User: The target is a bacterial HicA-family addiction module toxin: MSDCSGRTGQELSRALEKIGFRVLRRRDEYLYLRHPDGRSTTVPTRDGERIGPGLLALILRDCELWRRQLAELL
The starting nanobody, numbered sequentially like the target, is: QVQLQESGGGLVQAGGSLRLSCAASERIDGNYSVGWFRQAPGREREFLAQINTGSDRTYYAESVKDRTTISRDNAKNTVYLEMNNLNADDTGIYFCAAMPLSFSAGDEGKEYWGQGTQVTVSS

Folding the sequences together gives this model.
């Protein structure tokens, strides 16, 4: 069955690491990422879960990351 | 809904400088990250710099950080981009954009963009 959802938490966390965020904590259901300049966010990582548009918007806000920049990092 | 208007573009000699302004229709102090982008002919829009209007924290694209400054004037509700030592590769349309950092209902994920201002660097 094809998956029409957005990006996974794993994909998003890898994109964030390319711009300097680091995973500081790993929990059962999420990753906590922090940038050296003090930005931080939480990314859900349950198996196969796709990040919905509302949560994506909050993660992008936390990271002060533009959708265009994210597209280039994916 | 914030509206943005860029100004200060035009023809510039190689080796010269630009100073662009981005005026906002609503107060942007404290609740936005404001960025500058550019688009050269036939290329995709490229991030240049941004400023957090609450903390004044700045970020610059590595390719331009040595010659670029983003700043703001809170009294004028305006964000500025200065870039020095221009060359032909700096020709393009320059856009400012605003990302809300504090959401009321319905604003999540919104990015507000200006119409752009042309900068042409003579070779």
């Amino acid at each position: 069955m094809s998956d029409c959802s957005g990006r996974t938490g794993q994909e998003l966390s890898r994109a964030l690491e390319k711009i300097g965020f680091r995973v500081l904590r790993r929990r059962d259901e999420y990753l906590y990422l922090r940038h050296p300049d003090g930005r931080s966010t939480t990314v859900p990582t349950r198996d196969g879960e796709r990040i919905g548009p509302g949560l994506l918007a909050l993660i992008l806000r936390d990271c002060e990351l533009w959708r265009r920049q994210l597209a280039e990092l994916l | 809904q914030v509206q943005l208007q860029e100004s200060g573009g035009g023809l510039v000699q190689a080796g010269g400088s630009l100073r662009l302004s981005c005026a906002a229709s609503e107060r942007i102090d404290g609740n936005y990250s404001v960025g500058w982008f550019r688009q050269a002919p036939g290329r995709e829009r490229e991030f240049l710099a941004q400023i957090n209007t609450g903390s004044d924290r700045t970020y610059y694209a590595e390719s331009v950080k040595d010659r670029t400054t983003i700043s703001r004037d809170n009294a004028k509700n305006t964000v500025y981009l200065e870039m020095n030592n221009l060359n032909a590769d700096d020709t393009g349309i320059y856009f400012c954009a605003a990302m809300p950092l504090s959401f009321s209902a319905g604003d999540e994920g919104k990015e507000y963009w200006g119409q752009g201002t042309q900068v042409t660097v003579s070779s």

Reply: All structures and binding outcomes here are computational estimates, and none has been measured.

User: Do N52F and L101F in the binder cost us any binding?

Reply: Yes, predicted binding falls sharply. In CDR2, N52 hydrogen-bonds to the target's E64, which phenylalanine's side chain cannot do. L101 in CDR3 only grazes the target's R61 and E64. The mutant has no reliable modelled pose, so the lost hydrogen bond is only a possible cause.

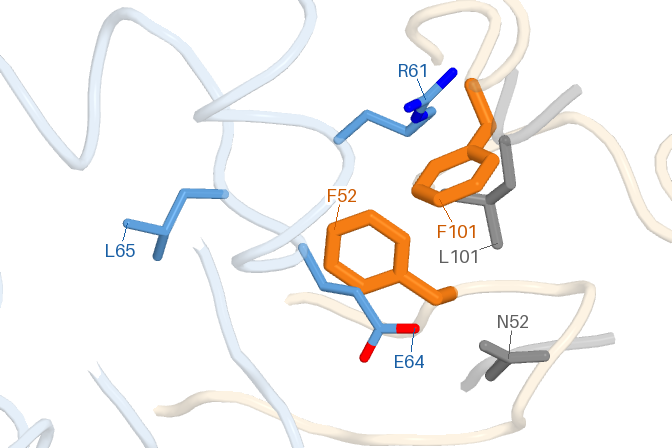
N52F and L101F near target R61, E64 and L65, with old side chains gray, new ones orange and target residues blue. Throughout, dashed lines are the polar contacts of just the one model drawn; the text counts only contacts that most of the models share.

User: My colleague thinks S33L, S102R and K110Y together bind more poorly than the running best. Is that true?

Reply: The predictions agree, by a wide margin. Leucine removes the hydrogen bond from S33, in CDR1, to the target's E64. The CDR3 residues S102 and K110 have no stable contacts to lose. Without a dependable pose, no single substitution can be blamed.

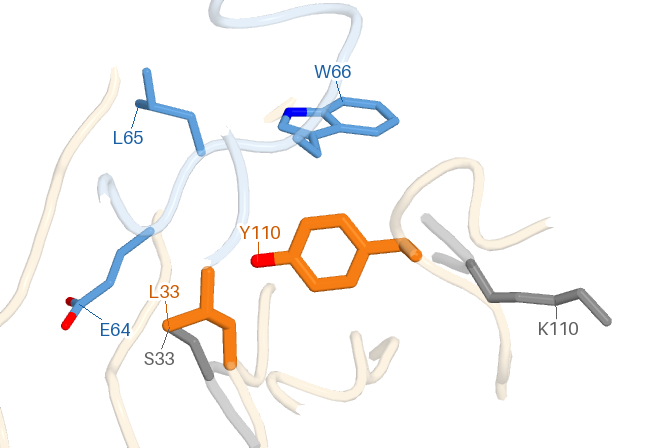
S33L and K110Y with target E64, L65 and W66.

User: Is Y59Q with E111D predicted to strengthen or weaken binding?

Reply: Neither; predicted binding stays about the same, and the start remains the running best. In CDR2, Y59 packs and hydrogen-bonds against the target's D37 and R39, whereas glutamine hydrogen-bonds to R39 and E64. In CDR3, the shorter D111 still touches the target's W66 but loses E111's contacts with R67. Gains and losses may cancel.

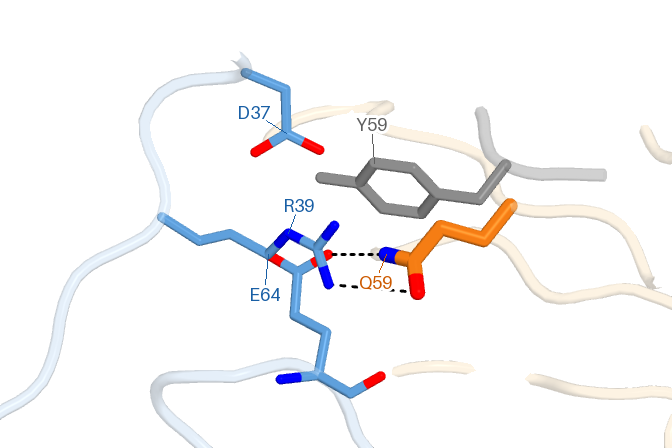
Y59Q with target D37, R39 and E64.

User: Are N52R, A98L, M99K and E111W a favourable combination?

Reply: No, they are predicted to be very unfavourable, and no convincing complex emerges. Binder N52 holds the target's E64, while in CDR3 A98 skirts W66, M99 lies against E64, L65 and W66, and E111 meets W66 and R67. Adding charge and bulk around the target's tryptophan may disrupt a close fit.

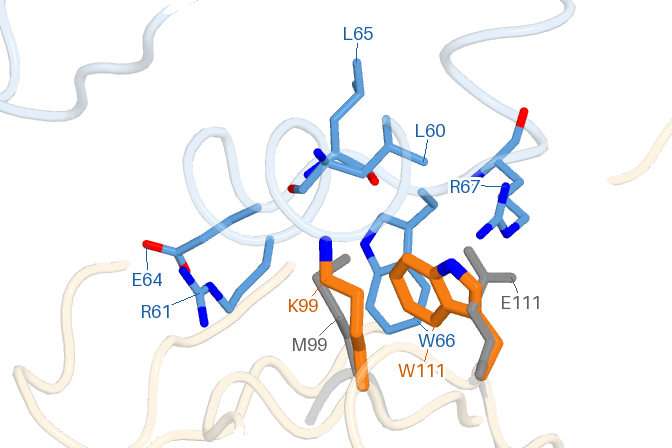
M99K and E111W, laid onto the earlier design's pose, with target L60, R61, E64, L65, W66 and R67.

User: Do we lose binding with D29S and E108L?

Reply: No, predicted binding improves, and this mutant becomes the running best. E108 in CDR3 hardly reaches the target's A57, but leucine packs against both A57 and L58. A nonpolar side chain plausibly suits that helix surface better than a carboxylate. Binder R57 also gains a salt bridge to the target's D37. Position 29 in CDR1 makes no lasting contact either way, though its contribution cannot be excluded.

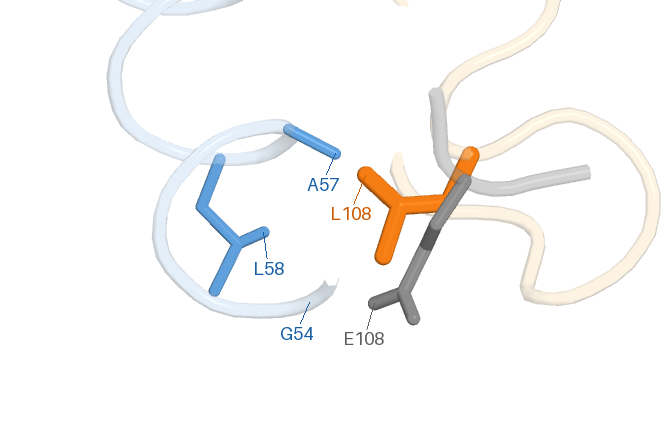
E108L with target G54, A57 and L58.

User: Is my colleague right that adding S33E, N52H, R57H and M99S weakens binding?

Reply: Yes, the predicted loss is large, and the pose is uncertain. Binder S33, N52, R57 and M99 all contact the target's E64. Glutamate at 33 would put like charges together, mostly neutral histidine would give up R57's salt bridges to D37 and E64, and serine offers W66 little of methionine's packing surface. Any of these could contribute.

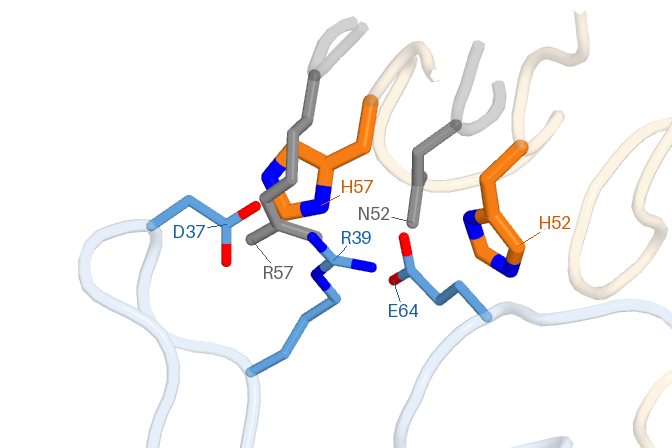
R57H and N52H with target D37, R39 and E64.

User: Which way do G30D, S33L, F103I and G106P move binding?

Reply: They are predicted to strengthen it, and all are carried forward. L33 trades serine's hydrogen bond to the target's E64 for packing on W66, while still touching E64. In CDR3, F103 rests on the target's R61, whereas I103 rests on L58. Binder L101 gains a backbone hydrogen bond to R61. D30 and P106, like the glycines they replace, stay clear of the target, though proline may stiffen CDR3.

The credit is shared, but S33L also appears in the much weaker mutant with S102R and K110Y, so its setting evidently matters.

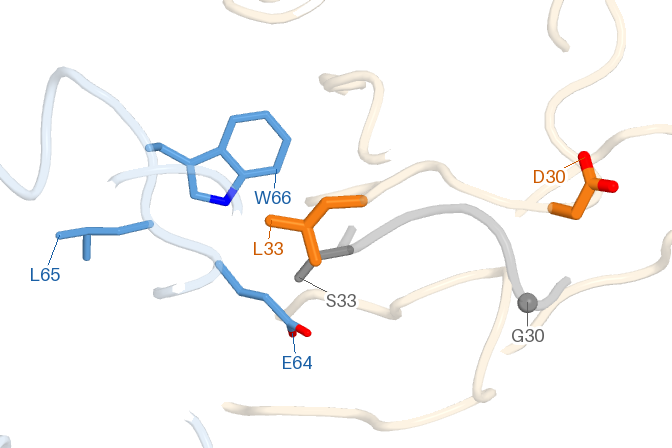
S33L and G30D with target E64, L65 and W66.

User: Would A97Y, L101W, L108Q and G109S be favourable?

Reply: No, predicted binding is far weaker. These CDR3 residues all touch the target: A97 at W66, L101 at R61, L108 at L58 and R61, and G109 through a backbone hydrogen bond to R67. Large rings may crowd the loop, and glutamine is less suited to nonpolar packing, but there is no trustworthy pose to confirm either idea.

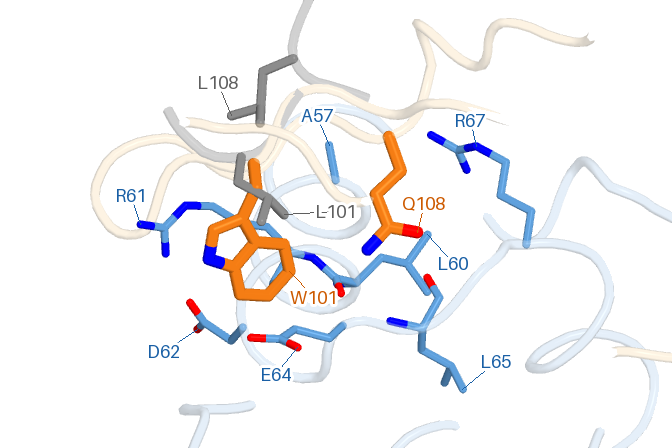
L108Q and L101W, laid onto the earlier design's pose, with target A57, L60, R61, D62, E64, L65 and R67.

User: Is there a cost to L33V, R57K, L101Y and G109W?

Reply: Yes, predicted binding is weaker. The shorter V33 only brushes the target's E64 and W66, where leucine packs against them. K57 forms a salt bridge to D37 in place of arginine's to E64. Y101 packs on R61 and E64 but loses the backbone hydrogen bond to R61, while W109 keeps glycine's to R67. A looser hold around E64 and W66 may explain the decline.

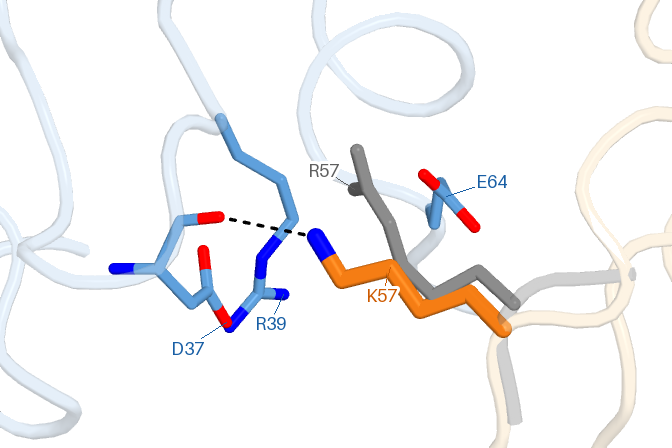
R57K with target D37, R39 and E64.

User: My colleague expects poorer binding from L101E with E111N. Do you agree?

Reply: Yes, it is predicted to be much poorer. E101 still touches the target's R61, but forms no salt bridge and loses leucine's backbone hydrogen bond. N111 keeps W66 and lets go of R67, and binder L108 leaves R61. Since the E111D mutant loses R67 with little predicted effect, the changes at R61 or the lost charge at 111 may matter more.

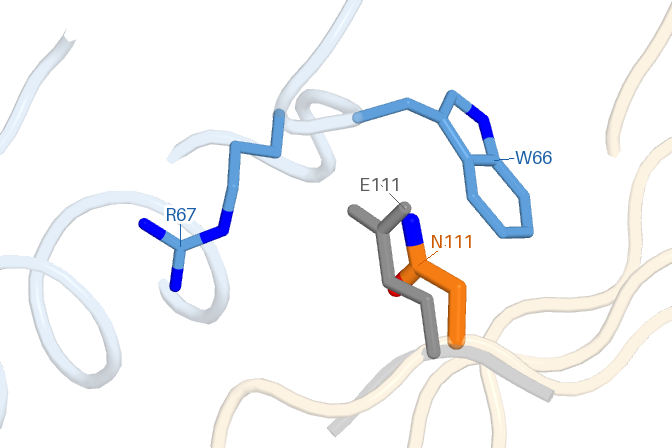
E111N with target W66 and R67.

User: Should N31D, P100N and A105S strengthen or weaken binding?

Reply: They are predicted to strengthen it, giving a new running best. Position 31 in CDR1 and positions 100 and 105 in CDR3 have no persistent target contact before or after, so direct contacts do not explain the gain. Elsewhere, binder E111 gains a salt bridge to the target's R67, L108 packs on A57, and R57 hydrogen-bonds to the backbone of D37. The loops may settle differently.

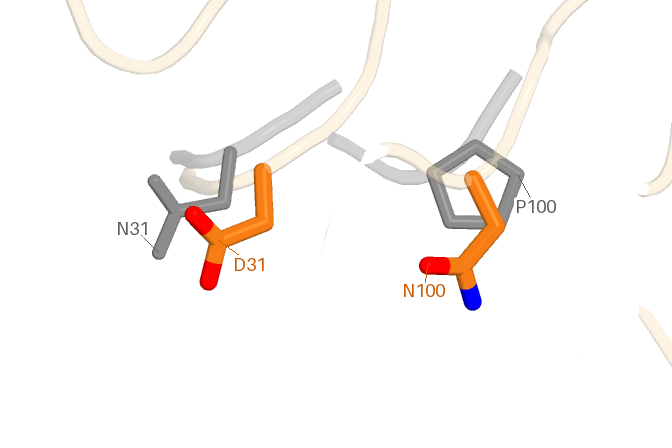
N31D and P100N, with no target residue close enough to be drawn.

User: Is L101I with L108W a favourable change?

Reply: No, it is strongly unfavourable in the predictions. W108 touches the same target residues as leucine: A57, L58 and R61. I101 stays against R61 without the backbone hydrogen bond. Binder I103 also loses R61, and E111 loses its packing and salt bridge with R67. Isoleucine's branching near the backbone or tryptophan's bulk may shift CDR3.

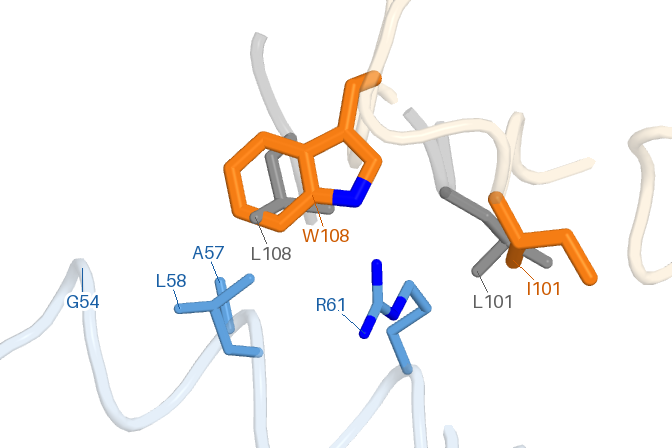
L108W and L101I with target G54, A57, L58 and R61.

User: Do V34Y and G35S cost any binding?

Reply: Yes, a great deal of predicted binding is lost. In CDR1, residue 34 scarcely meets the target's W66 as valine or tyrosine. S35 hydrogen-bonds to and packs on W66, which glycine only borders, while binder E111 stops packing on R67. The contacts explain little here. Residue 34 usually points into a nanobody's core, where tyrosine may fit badly, and serine may take up room that W66 needs.

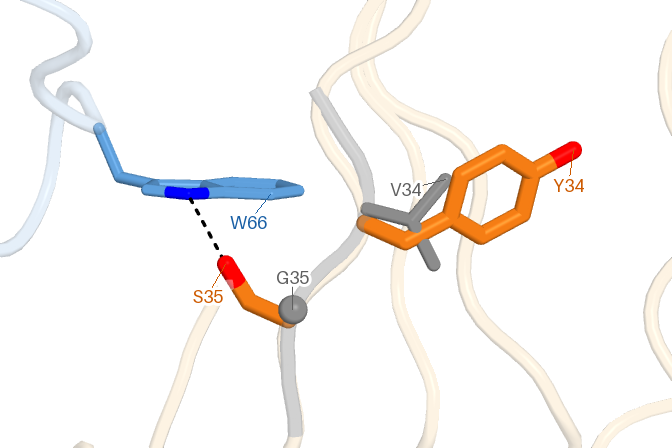
G35S and V34Y with target W66.

User: Does L33I with A98D bind more poorly, as my colleague suspects?

Reply: Yes, far more poorly according to the predictions. I33 keeps the target's E64 but loses leucine's packing on W66. Residue 98 remains marginal to W66, and aspartate may be costly at this typically buried base of CDR3. Binder L101 also loses its hydrogen bond to R61, and L108 and E111 stop packing on A57 and R67 respectively, suggesting a disturbed loop.

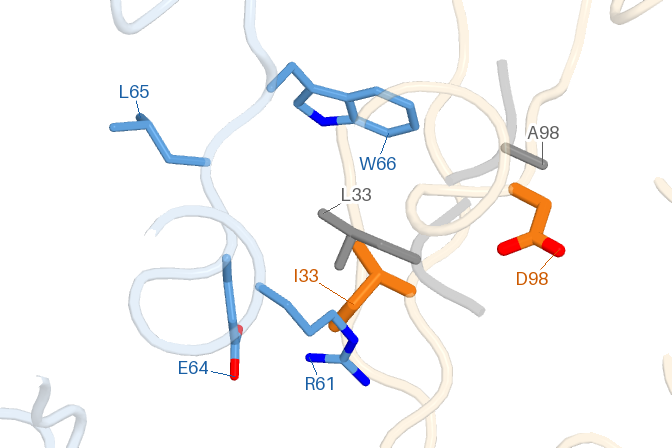
L33I and A98D with target R61, E64, L65 and W66.

User: Are A98R and M99R expected to help or hurt?

Reply: They are predicted to weaken binding. R98, like alanine, makes little contact with the target's W66. R99 keeps methionine's packing on W66, reaches L60 and hydrogen-bonds to the backbone of L65, but brings positive charge near R67. Binder L108 loses R61, and framework W113 loses R68. Repulsion may outweigh the added contacts.

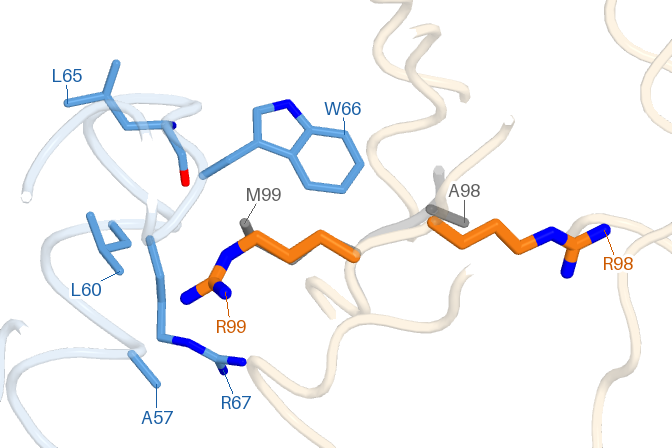
M99R and A98R with target A57, L60, L65, W66 and R67.

User: Are V34Y, Q50N and E111Y favourable together?

Reply: No, predicted binding drops steeply. In CDR2, N50 keeps Q50's hydrogen bond to the backbone of target E64, but swaps the one to W66 for one to Q69. Y111 retains glutamate's packing and its hydrogen bond to R67, but cannot form the salt bridge. Binder R45 and W113 lose their packing on R68. Y34 again hardly contacts W66. Both V34Y mutants fare badly, which casts suspicion on it without isolating it.

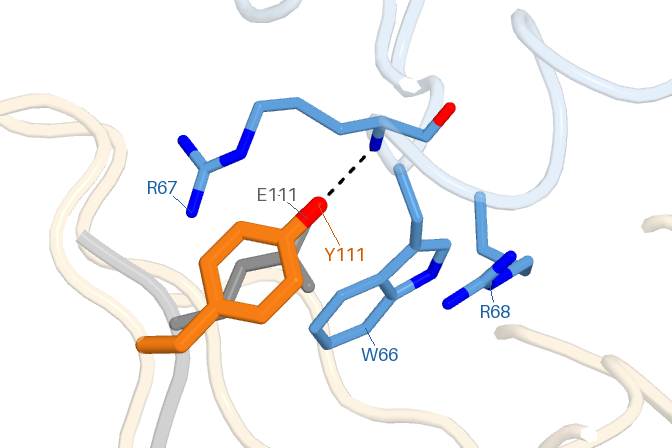
E111Y with target W66, R67 and R68.

User: Which design is best overall?

Reply: The one carrying D29S, G30D, N31D, S33L, P100N, F103I, A105S, G106P and E108L. It has a confidently modelled interface and is predicted to bind far better than the start.

Its sequence is: QVQLQESGGGLVQAGGSLRLSCAASERISDDYLVGWFRQAPGREREFLAQINTGSDRTYYAESVKDRTTISRDNAKNTVYLEMNNLNADDTGIYFCAAMNLSISSPDLGKEYWGQGTQVTVSS

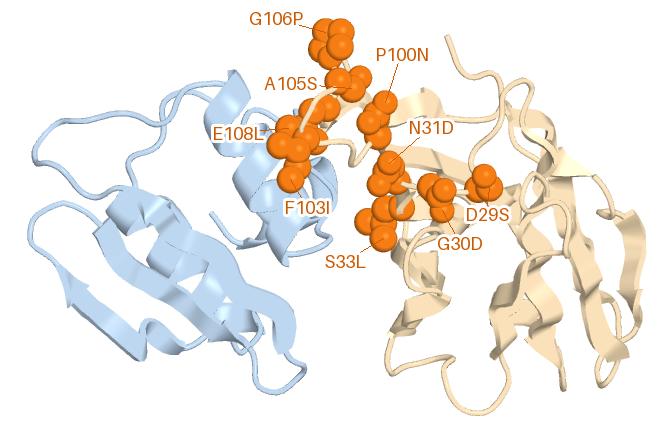
The whole final complex, with the target pale blue, the binder pale orange and side chains that differ from the start as orange spheres.

User: What does this target want from a binder?

Reply: The predictions favour a close, largely nonpolar pocket around the target's W66, formed by binder L33, F37, F47, A97 and M99, with Q50 supplying a hydrogen bond. For the target's acidic E64 and D37, they favour a hydrogen-bond donor at 52 and arginine at 57.

Along the target's A57, L58 and R61, they favour medium-sized aliphatic side chains: L101, I103 and L108. Every mutant replacing L101 is predicted to bind worse. The target's R67 is met by the backbone of G109 and the negative charge of E111.

The predictions argue against bulky or charged residues at 34, 97 and 98, positive charge at 99, and valine or isoleucine in place of L33. Because the substitutions come in groups, these preferences are inferences about individual positions.